# Editing a minibinder against an Escherichia coli DUF977 family protein

The binder covered a helical face of its target, a DUF977 family protein from Escherichia coli, along with neighboring strands and loops. On this surface, small and nonpolar side chains lay among many arginines and lysines.

Target sequence: MGAIYTEEQRERLQRHIVDLVRKNGRMTMPQLASTTYASHDSIRRYLKMLVSQGEVYVVSGKGVFLSEGVYREWLASSARKARVIRKTSTKNRVKPEHNRNRLI

Starting binder, 77 residues: HPSYKEILVMLYLSFLNIVDEIAEEISPEMESMIEEIEIMFIELLFQDDDDDFFGGDEEGESEQAFEKLLRKQLANQ

Co-folded model of the target and the binder:
């Protein structure tokens, strides 16, 4: 099964994984499986090797990144998106218009 | 009764409301601290119970779930 891959096939898959992570900034296990057509177990093995080689940075439950810096930027980008959503929602003039309590 | 994630979103929104209230007094050092606190909230909100070292959600599912919770709590404000 997974142990049948040739050394060349393994190296190609590992390079493909790194290229996908570089291109997309972040890859999850389902995305890697659907794109590479490799099994979960194979991808897990190759990611562990890539982590040990310093080629990728894996955060459990979040995905695969090229580095910790890329991961931190992904978190910051998510915070900026959340602020946009909040700002758009409060555009319905809840705060400035009612001038709340008027301080009585 | 609110879930753990719902409580975290409520706390995050309360924090942002406070930031808005003091916006004119925020120094560059405070801006850096505020960003670090936001990142902490986001990291906690995206935490899954997936035991797999490499993560396992479908593309965008965690982000969609977070956005849904955020919009829900905003509607309740």
């Amino acid at each position: 099964m997974g142990a049948i891959y040739t050394e060349e096939q393994r190296e190609r898959l590992q390079r493909h994984i790194v290229d996908l992570v570089r291109k997309n900034g972040r890859m999850t296990m389902p995305q890697l499986a659907s794109t590479t057509y490799a099994s979960h177990d194979s991808i897990r093995r190759y990611l562990k090797m890539l982590v040990s080689q310093g080629e990728v940075y894996v955060v459990s439950g979040k995905g695969v990144f090229l580095s910790e810096g890329v991961y931190r930027e992904w978190l910051a980008s998510s915070a900026r998106k959340a602020r946009v959503i909040r700002k758009t929602s409060t555009k319905n003039r809840v705060k400035p218009e009612h001038n709340r309590n008027r301080l009585i | 009764h609110p879930s753990y994630k719902e409580i975290l979103v409520m706390l995050y929104l309360s924090f942002l409301n406070i930031v808005d209230e003091i916006a004119e007094e925020i120094s560059p050092e405070m801006e850096s601290m505020i960003e670090e606190i936001e990142i902490m909230f986001i990291e906690l909100l995206f935490q899954d119970d997936d035991d797999d070292f490499f993560g396992g959600d479908e593309e965008g599912e965690s982000e969609q779930a977070f956005e849904k919770l955020l919009r829900k709590q905003l509607a309740n404000q």

Every structure and outcome below came from computation, and none was checked by experiment.

At the start, the binder's first helix lay by target R86, its second ran along target R72 to R83, and its third covered target W74, A82 and I85. A long binder loop reached across to target M29, R44 and V58. Each design was made from the best one so far, called the reference, and compared with it.

## Design 1: Y12Q and E38V

With Y12Q and E38V, predicted affinity fell steeply. In the first helix, Y12 had rested against target A82, while E38 in the second had formed a salt bridge with target R83. The edits removed an aromatic ring and a complementary charge together. The model could not place this variant reliably, and either loss may have been responsible. The starting binder remained the reference.

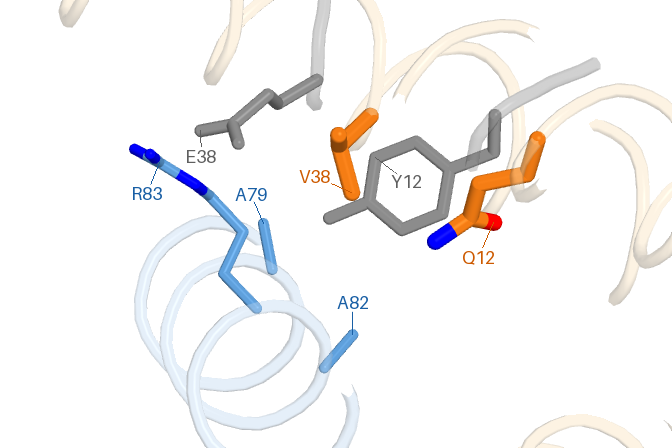
E38V and Y12Q are shown with target A79, A82 and R83, with old side chains in gray, new ones in orange and target residues in blue. Each close-up shows one of several predicted models, with close polar atoms joined by dashes; the text counts only contacts that most of the models share.

## Design 2: E38D and E59R

The pair E38D and E59R came out ahead in the prediction. Aspartate, one carbon shorter than glutamate, kept the salt bridge to target R83 and added packing on target A79. In the loop, E59 had lain against target Q31, whereas R59 found no lasting partner. Binder I39 gained contact with target R72, and binder D52 lost a backbone hydrogen bond to target S60.

A snugger fit of the short acid is a plausible explanation, though the two edits were not separated. Both were carried into the new reference.

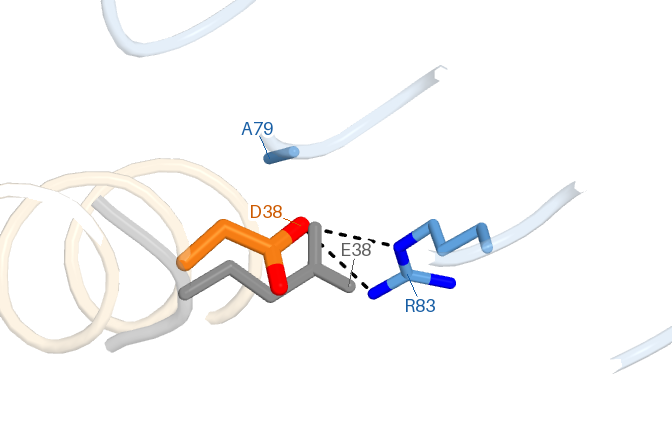
E38D is shown with target A79 and R83.

## Design 3: L16Y and R59E

Combining L16Y with the reversion R59E was computed to be strongly unfavorable. L16, in the first helix, had packed on target R83 and R86, but tyrosine kept only R86. E59 recovered its contact with target Q31. Binder N17 lost its hydrogen bond to target R86, and the salt bridge to target R72 passed from binder E36 to E43. The bulky ring may have fitted poorly between the arginines. Neither edit was kept.

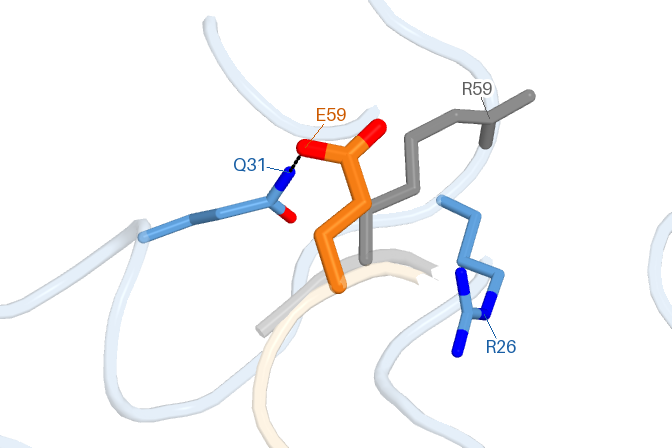
R59E is shown with target R26 and Q31.

## Design 4: L16G and L74V

After L16G and L74V, the binder was much less likely to bind, by the model. Glycine only grazed target R86 and T90. In the third helix, L74 had covered target I85, R86 and S89, while valine reached only S89.

The binder shifted, and its N17 and D20 lost their bonds to target R86, although its Y12 gained one. Arginine has a nonpolar stem as well as a charged tip, and shortening both leucines probably left that stem poorly supported. The reference stood.

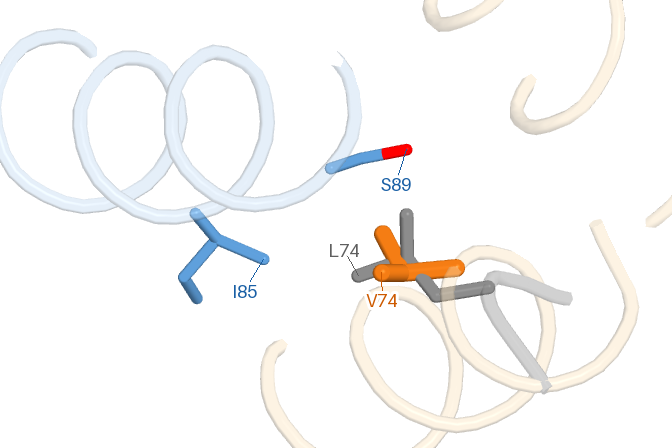
L74V is shown with target I85 and S89, with the old binder laid onto the new pose.

## Design 5: L13F and E58L

L13F and E58L lowered predicted affinity. Phenylalanine in the first helix packed on target R86, which L13 had only brushed. In the loop, L58 settled against target M29, replacing the faint contacts of E58 with target P30 and Q31. However, binder I39, F46 and F54 lost packing on target R72, S78 and L47, respectively. The local gains may have cost a good fit elsewhere, and both edits were dropped.

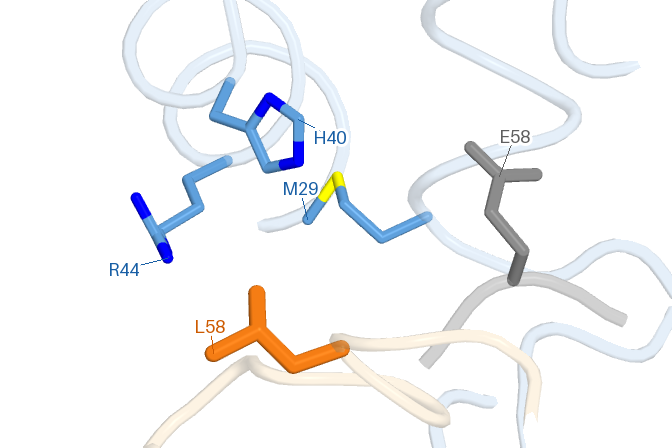
E58L is shown with target M29, H40 and R44, with the old binder laid onto the new pose.

## Design 6: Q47E and L70K

The design carrying Q47E and L70K finished far behind in the prediction. Q47, in the loop, had made only glancing contact with target K62, whereas L70, in the third helix, had packed on target A82 and I85. No dependable complex emerged. Placing a charged lysine on that nonpolar patch seems the likelier cause, but Q47E could not be cleared. Both edits were discarded.

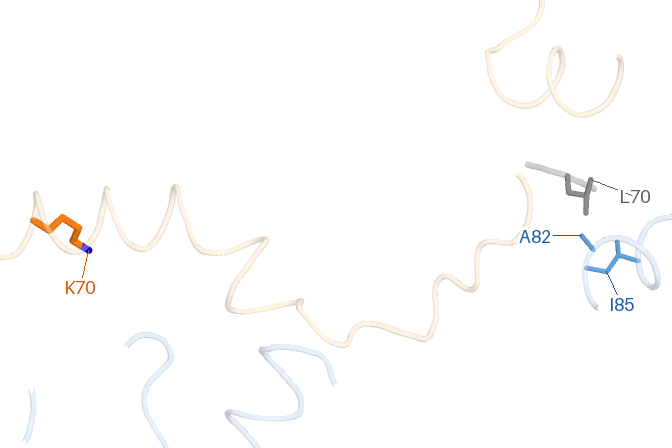
L70K is shown with target A82 and I85, with the variant laid onto the earlier design's pose.

## Design 7: E43G and Q77E

Predicted affinity declined with E43G and Q77E. In the second helix, E43 had hydrogen-bonded to target Y71 and packed on target L75. Glycine gave up both and made a backbone hydrogen bond to target K62. Position 77, at the binder's end, stayed on the fringe of target R93. The missing side chain, and perhaps glycine's tendency to loosen helices, could account for the result. The reference was unchanged.

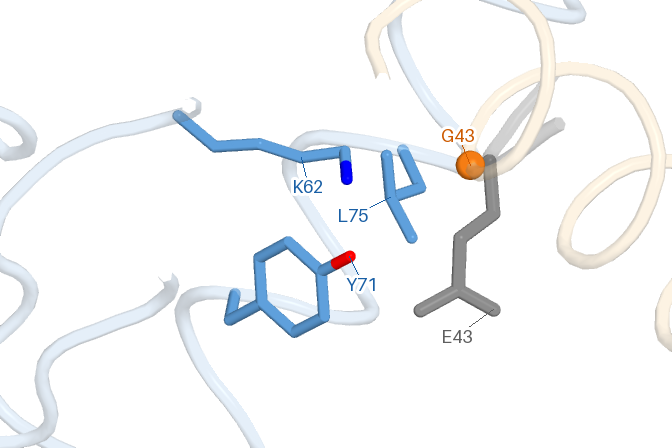
E43G is shown with target K62, Y71 and L75.

## Design 8: D48Y and F66V

D48Y together with F66V proved unfavorable in the calculation. In the loop, tyrosine packed on target G61 and K62, where D48 had scarcely reached G61. In the third helix, valine lost the contact that F66 had made with target A82. Target R72 also lost binder E36 and I39, pairing with binder E43 instead. The added loop packing apparently did not make up for these losses, and neither edit went forward.

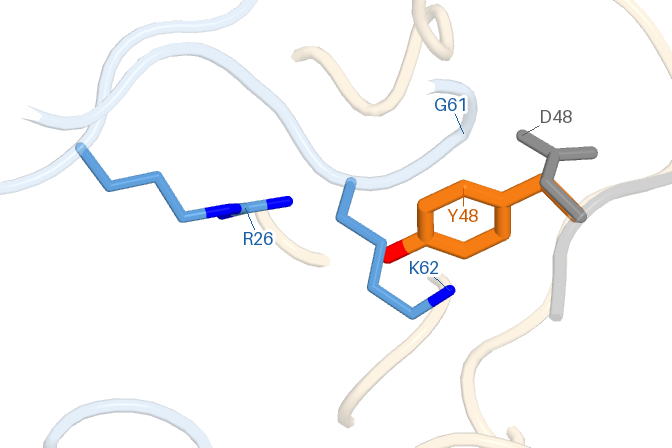
D48Y is shown with target R26, G61 and K62.

## Design 9: E36D and F46W

The second-helix edits E36D and F46W brought a large drop in predicted affinity. E36 had formed a salt bridge with target R72, but aspartate made no persistent contact. Tryptophan kept the packing of F46 on target W74 and exchanged target S78 for K62, while binder E43 gained a backbone hydrogen bond to that lysine.

The shortening that had been tolerated at position 38 seemed to leave position 36 out of reach of its arginine. The larger ring may also have crowded its site. Both edits were left behind.

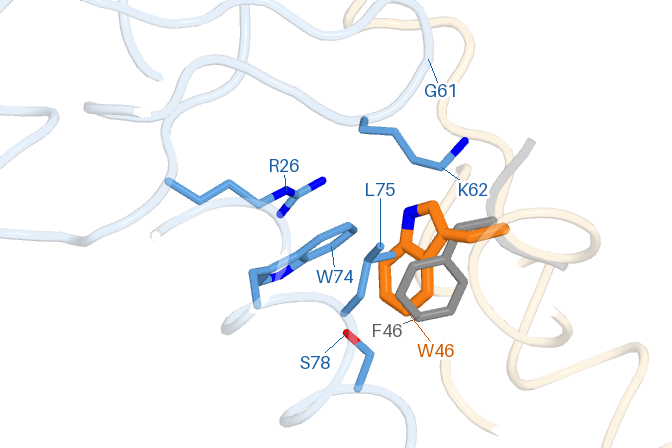
F46W is shown with target K62, W74, L75 and S78.

## Design 10: I39V and F66Y

By the model, I39V and F66Y made binding far less likely. I39, in the second helix, had sat against target R72, L75 and A76, and F66 against target A82. Valine removed a carbon from one packing site, and tyrosine added a polar hydroxyl to the other. With no trustworthy placement of the variant, the contacts could not show which mattered. The reference stayed in place.

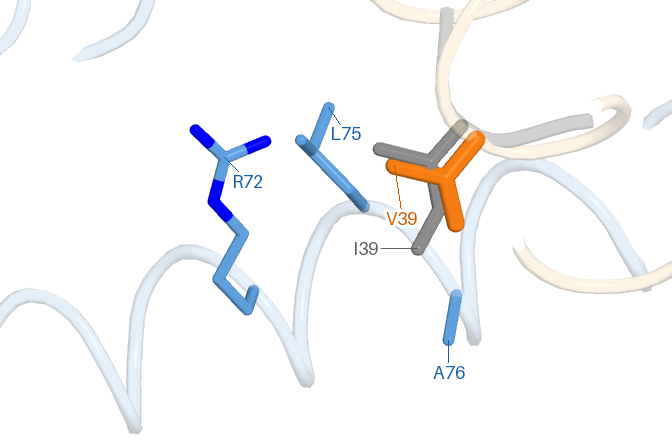
I39V is shown with target R72, L75 and A76.

## Design 11: R59D and Q77Y

R59D and Q77Y were computed to be highly unfavorable. Loop position 59 had no stable target contact before or after, and tyrosine lost the marginal contact of Q77 with target R93. Farther away, binder I39 came off target A76 and binder F46 off target S78. These modest changes did not readily explain so large an effect. Neither edit was retained.

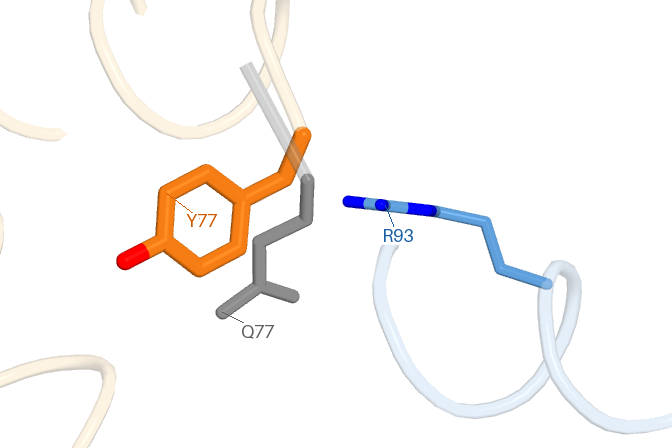
Q77Y is shown with target R93.

## Design 12: F53M and L74Y

With F53M and L74Y, the binder fell well behind the reference in the prediction. The backbone of loop residue F53 had hydrogen-bonded to target S60, and L74 had packed on target I85, R86 and S89. The model found no convincing arrangement for the variant. Methionine could in principle make the same backbone bond, so tyrosine's bulk was a reasonable suspect, though a change in loop shape was also possible. Both edits were set aside.

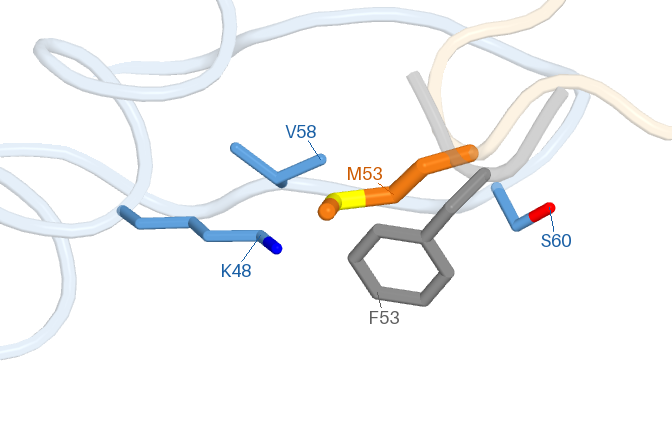
F53M is shown with target K48, V58 and S60.

## Design 13: Y12R and E36R

Introducing Y12R and E36R sharply reduced predicted affinity. Y12 had lain lightly against target A79, A82 and R83, and E36 had paired with target R72. The variant's position on the target was too uncertain to interpret. Both edits put positive charge near target arginines, which makes repulsion a likely explanation. The reference was kept.

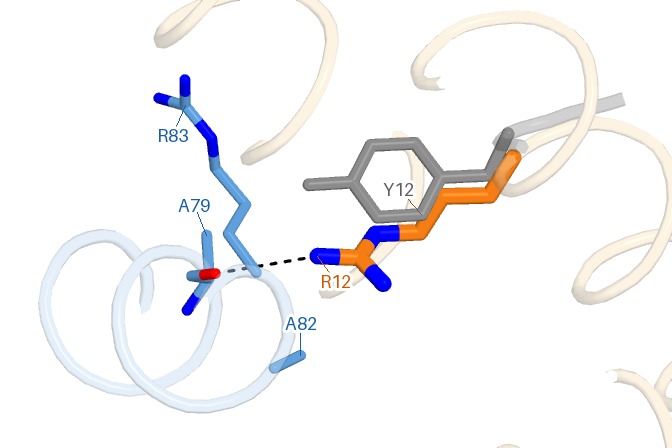
Y12R is shown with target A79, A82 and R83.

## Design 14: I42L and F66Y

I42L paired with F66Y left the binder much less likely to bind in the model. I42, in the second helix, had packed on target L75, S78 and A79, and F66 on target A82. Again no reliable complex formed. F66Y was shared with design 10, casting suspicion on its hydroxyl, but it was never tried alone and leucine's different branching may also have mattered. Neither edit was adopted.

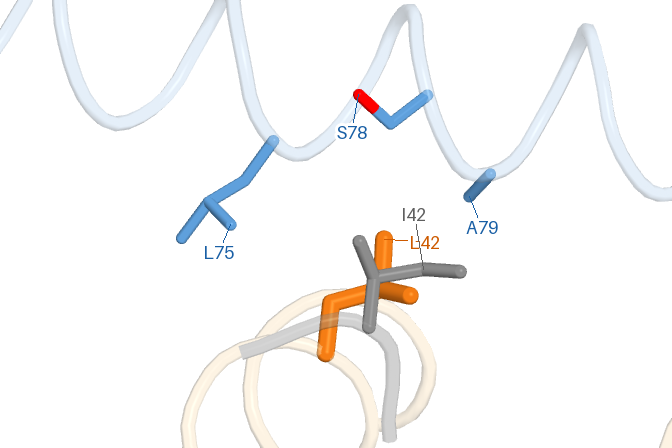
I42L is shown with target L75, S78 and A79.

## Design 15: L16Q and D57K

L16Q and D57K came out behind in the prediction. Glutamine still packed on target R86 but replaced leucine's packing on target R83 with a hydrogen bond. In the loop, lysine lost the light contacts of D57 with target T28 and P30. An exposed hydrogen bond competes with water and may have been worth less than nonpolar packing, while the charge reversal may have suited this basic surface poorly. The reference held.

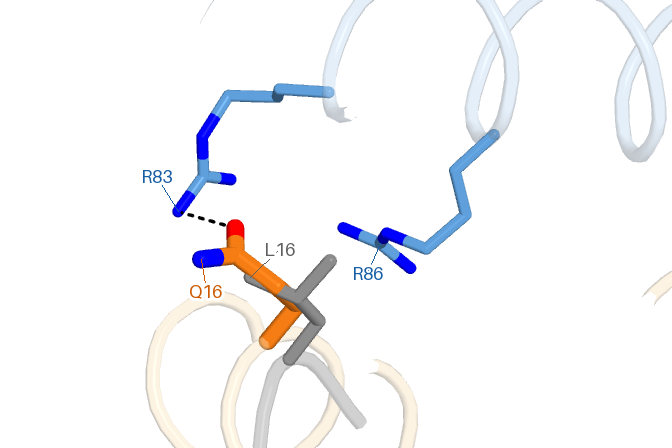
L16Q is shown with target R83 and R86.

## Design 16: I42M and F46L

With I42M and F46L, both in the second helix, predicted affinity rose. Methionine covered the same target residues as isoleucine: L75, S78 and A79. Leucine stayed on target W74 and traded target S78 for K62. Binder E43 gained a backbone hydrogen bond to target K62, and binder Q47 formed hydrogen bonds to that lysine and to the backbone of target S60.

The F46W design had made a similar move toward target K62, so that move alone seemed insufficient. A flexible methionine and a smaller leucine may together have let the helix and adjoining loop sit closer. Both edits entered the new reference.

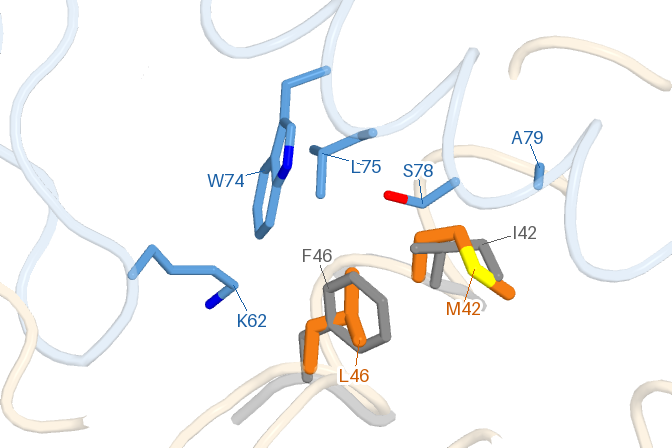
F46L and I42M are shown with target K62, W74, L75, S78 and A79.

## Design 17: D38Q and D52A

The combination of D38Q and D52A was computed to be unfavorable. Neutral glutamine kept the packing on target A79 but lost the salt bridge to target R83. In the loop, D52 had regained its backbone hydrogen bond to target S60 in the reference, whereas alanine only skimmed target S60 and G61. Either lost bond, or the reduced negative charge, could explain the decline. Neither edit was kept.

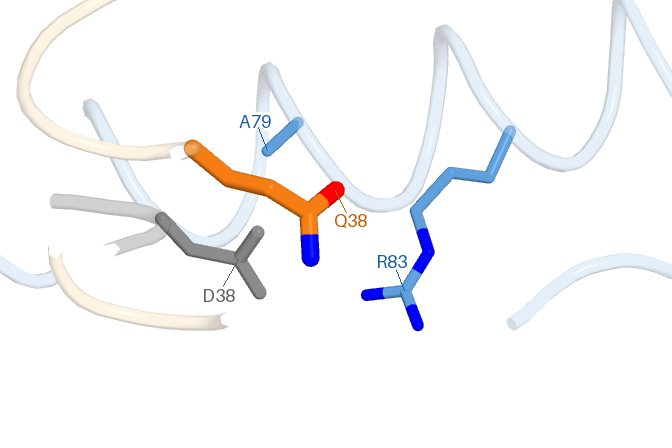
D38Q is shown with target A79 and R83.

## The final design

Design 16 was the best overall, carrying E38D, I42M, F46L and E59R. Its interface was modelled with confidence, and its predicted affinity was far above that of the starting binder.

Final sequence: HPSYKEILVMLYLSFLNIVDEIAEEISPEMESMIEEIDIMFMELLLQDDDDDFFGGDERGESEQAFEKLLRKQLANQ

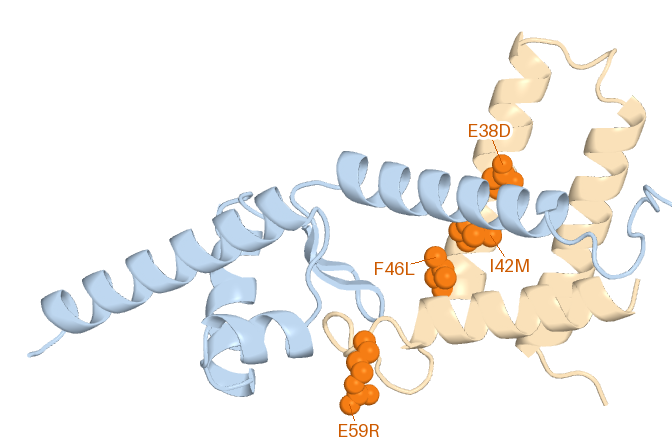
The whole final complex is shown with the target in pale blue, the binder in pale orange and the side chains that differ from the start as orange spheres.

## What this target wants from a binder

The predictions favored nonpolar side chains of the right size along the target's helix. Binder I39, M42 and L46 covered the stretch from target R72 to A79, while binder F66, L70 and L74 covered target A82 and I85. Binder L16 lay against target R83 and R86, and loop residue F54 rested on target M29, R44, L47 and V58.

Around this packing, the favored design offered acids to the target's positive charges: binder D20 to R86, E36 to R72, D38 to R83, E63 to R26 and E67 to K81. Reach appeared to matter, with glutamate preferred at position 36 and aspartate fitting at 38. Binder N17, E43 and Q47 added hydrogen bonds to target R86, Y71 and K62, respectively. More acid was not always favored, since position 59 ended as an arginine with no steady target contact.

Because edits came in pairs, the cautions for individual positions are inferences. The predictions argued against removing or reversing the paired acids, putting polar groups at binder positions 16, 66 or 70, trimming the packing residues at 16, 39, 66 or 74, and introducing bulkier rings at 16, 46 or 74. They favored designs that added contacts while preserving both the helical packing and the salt bridges around it.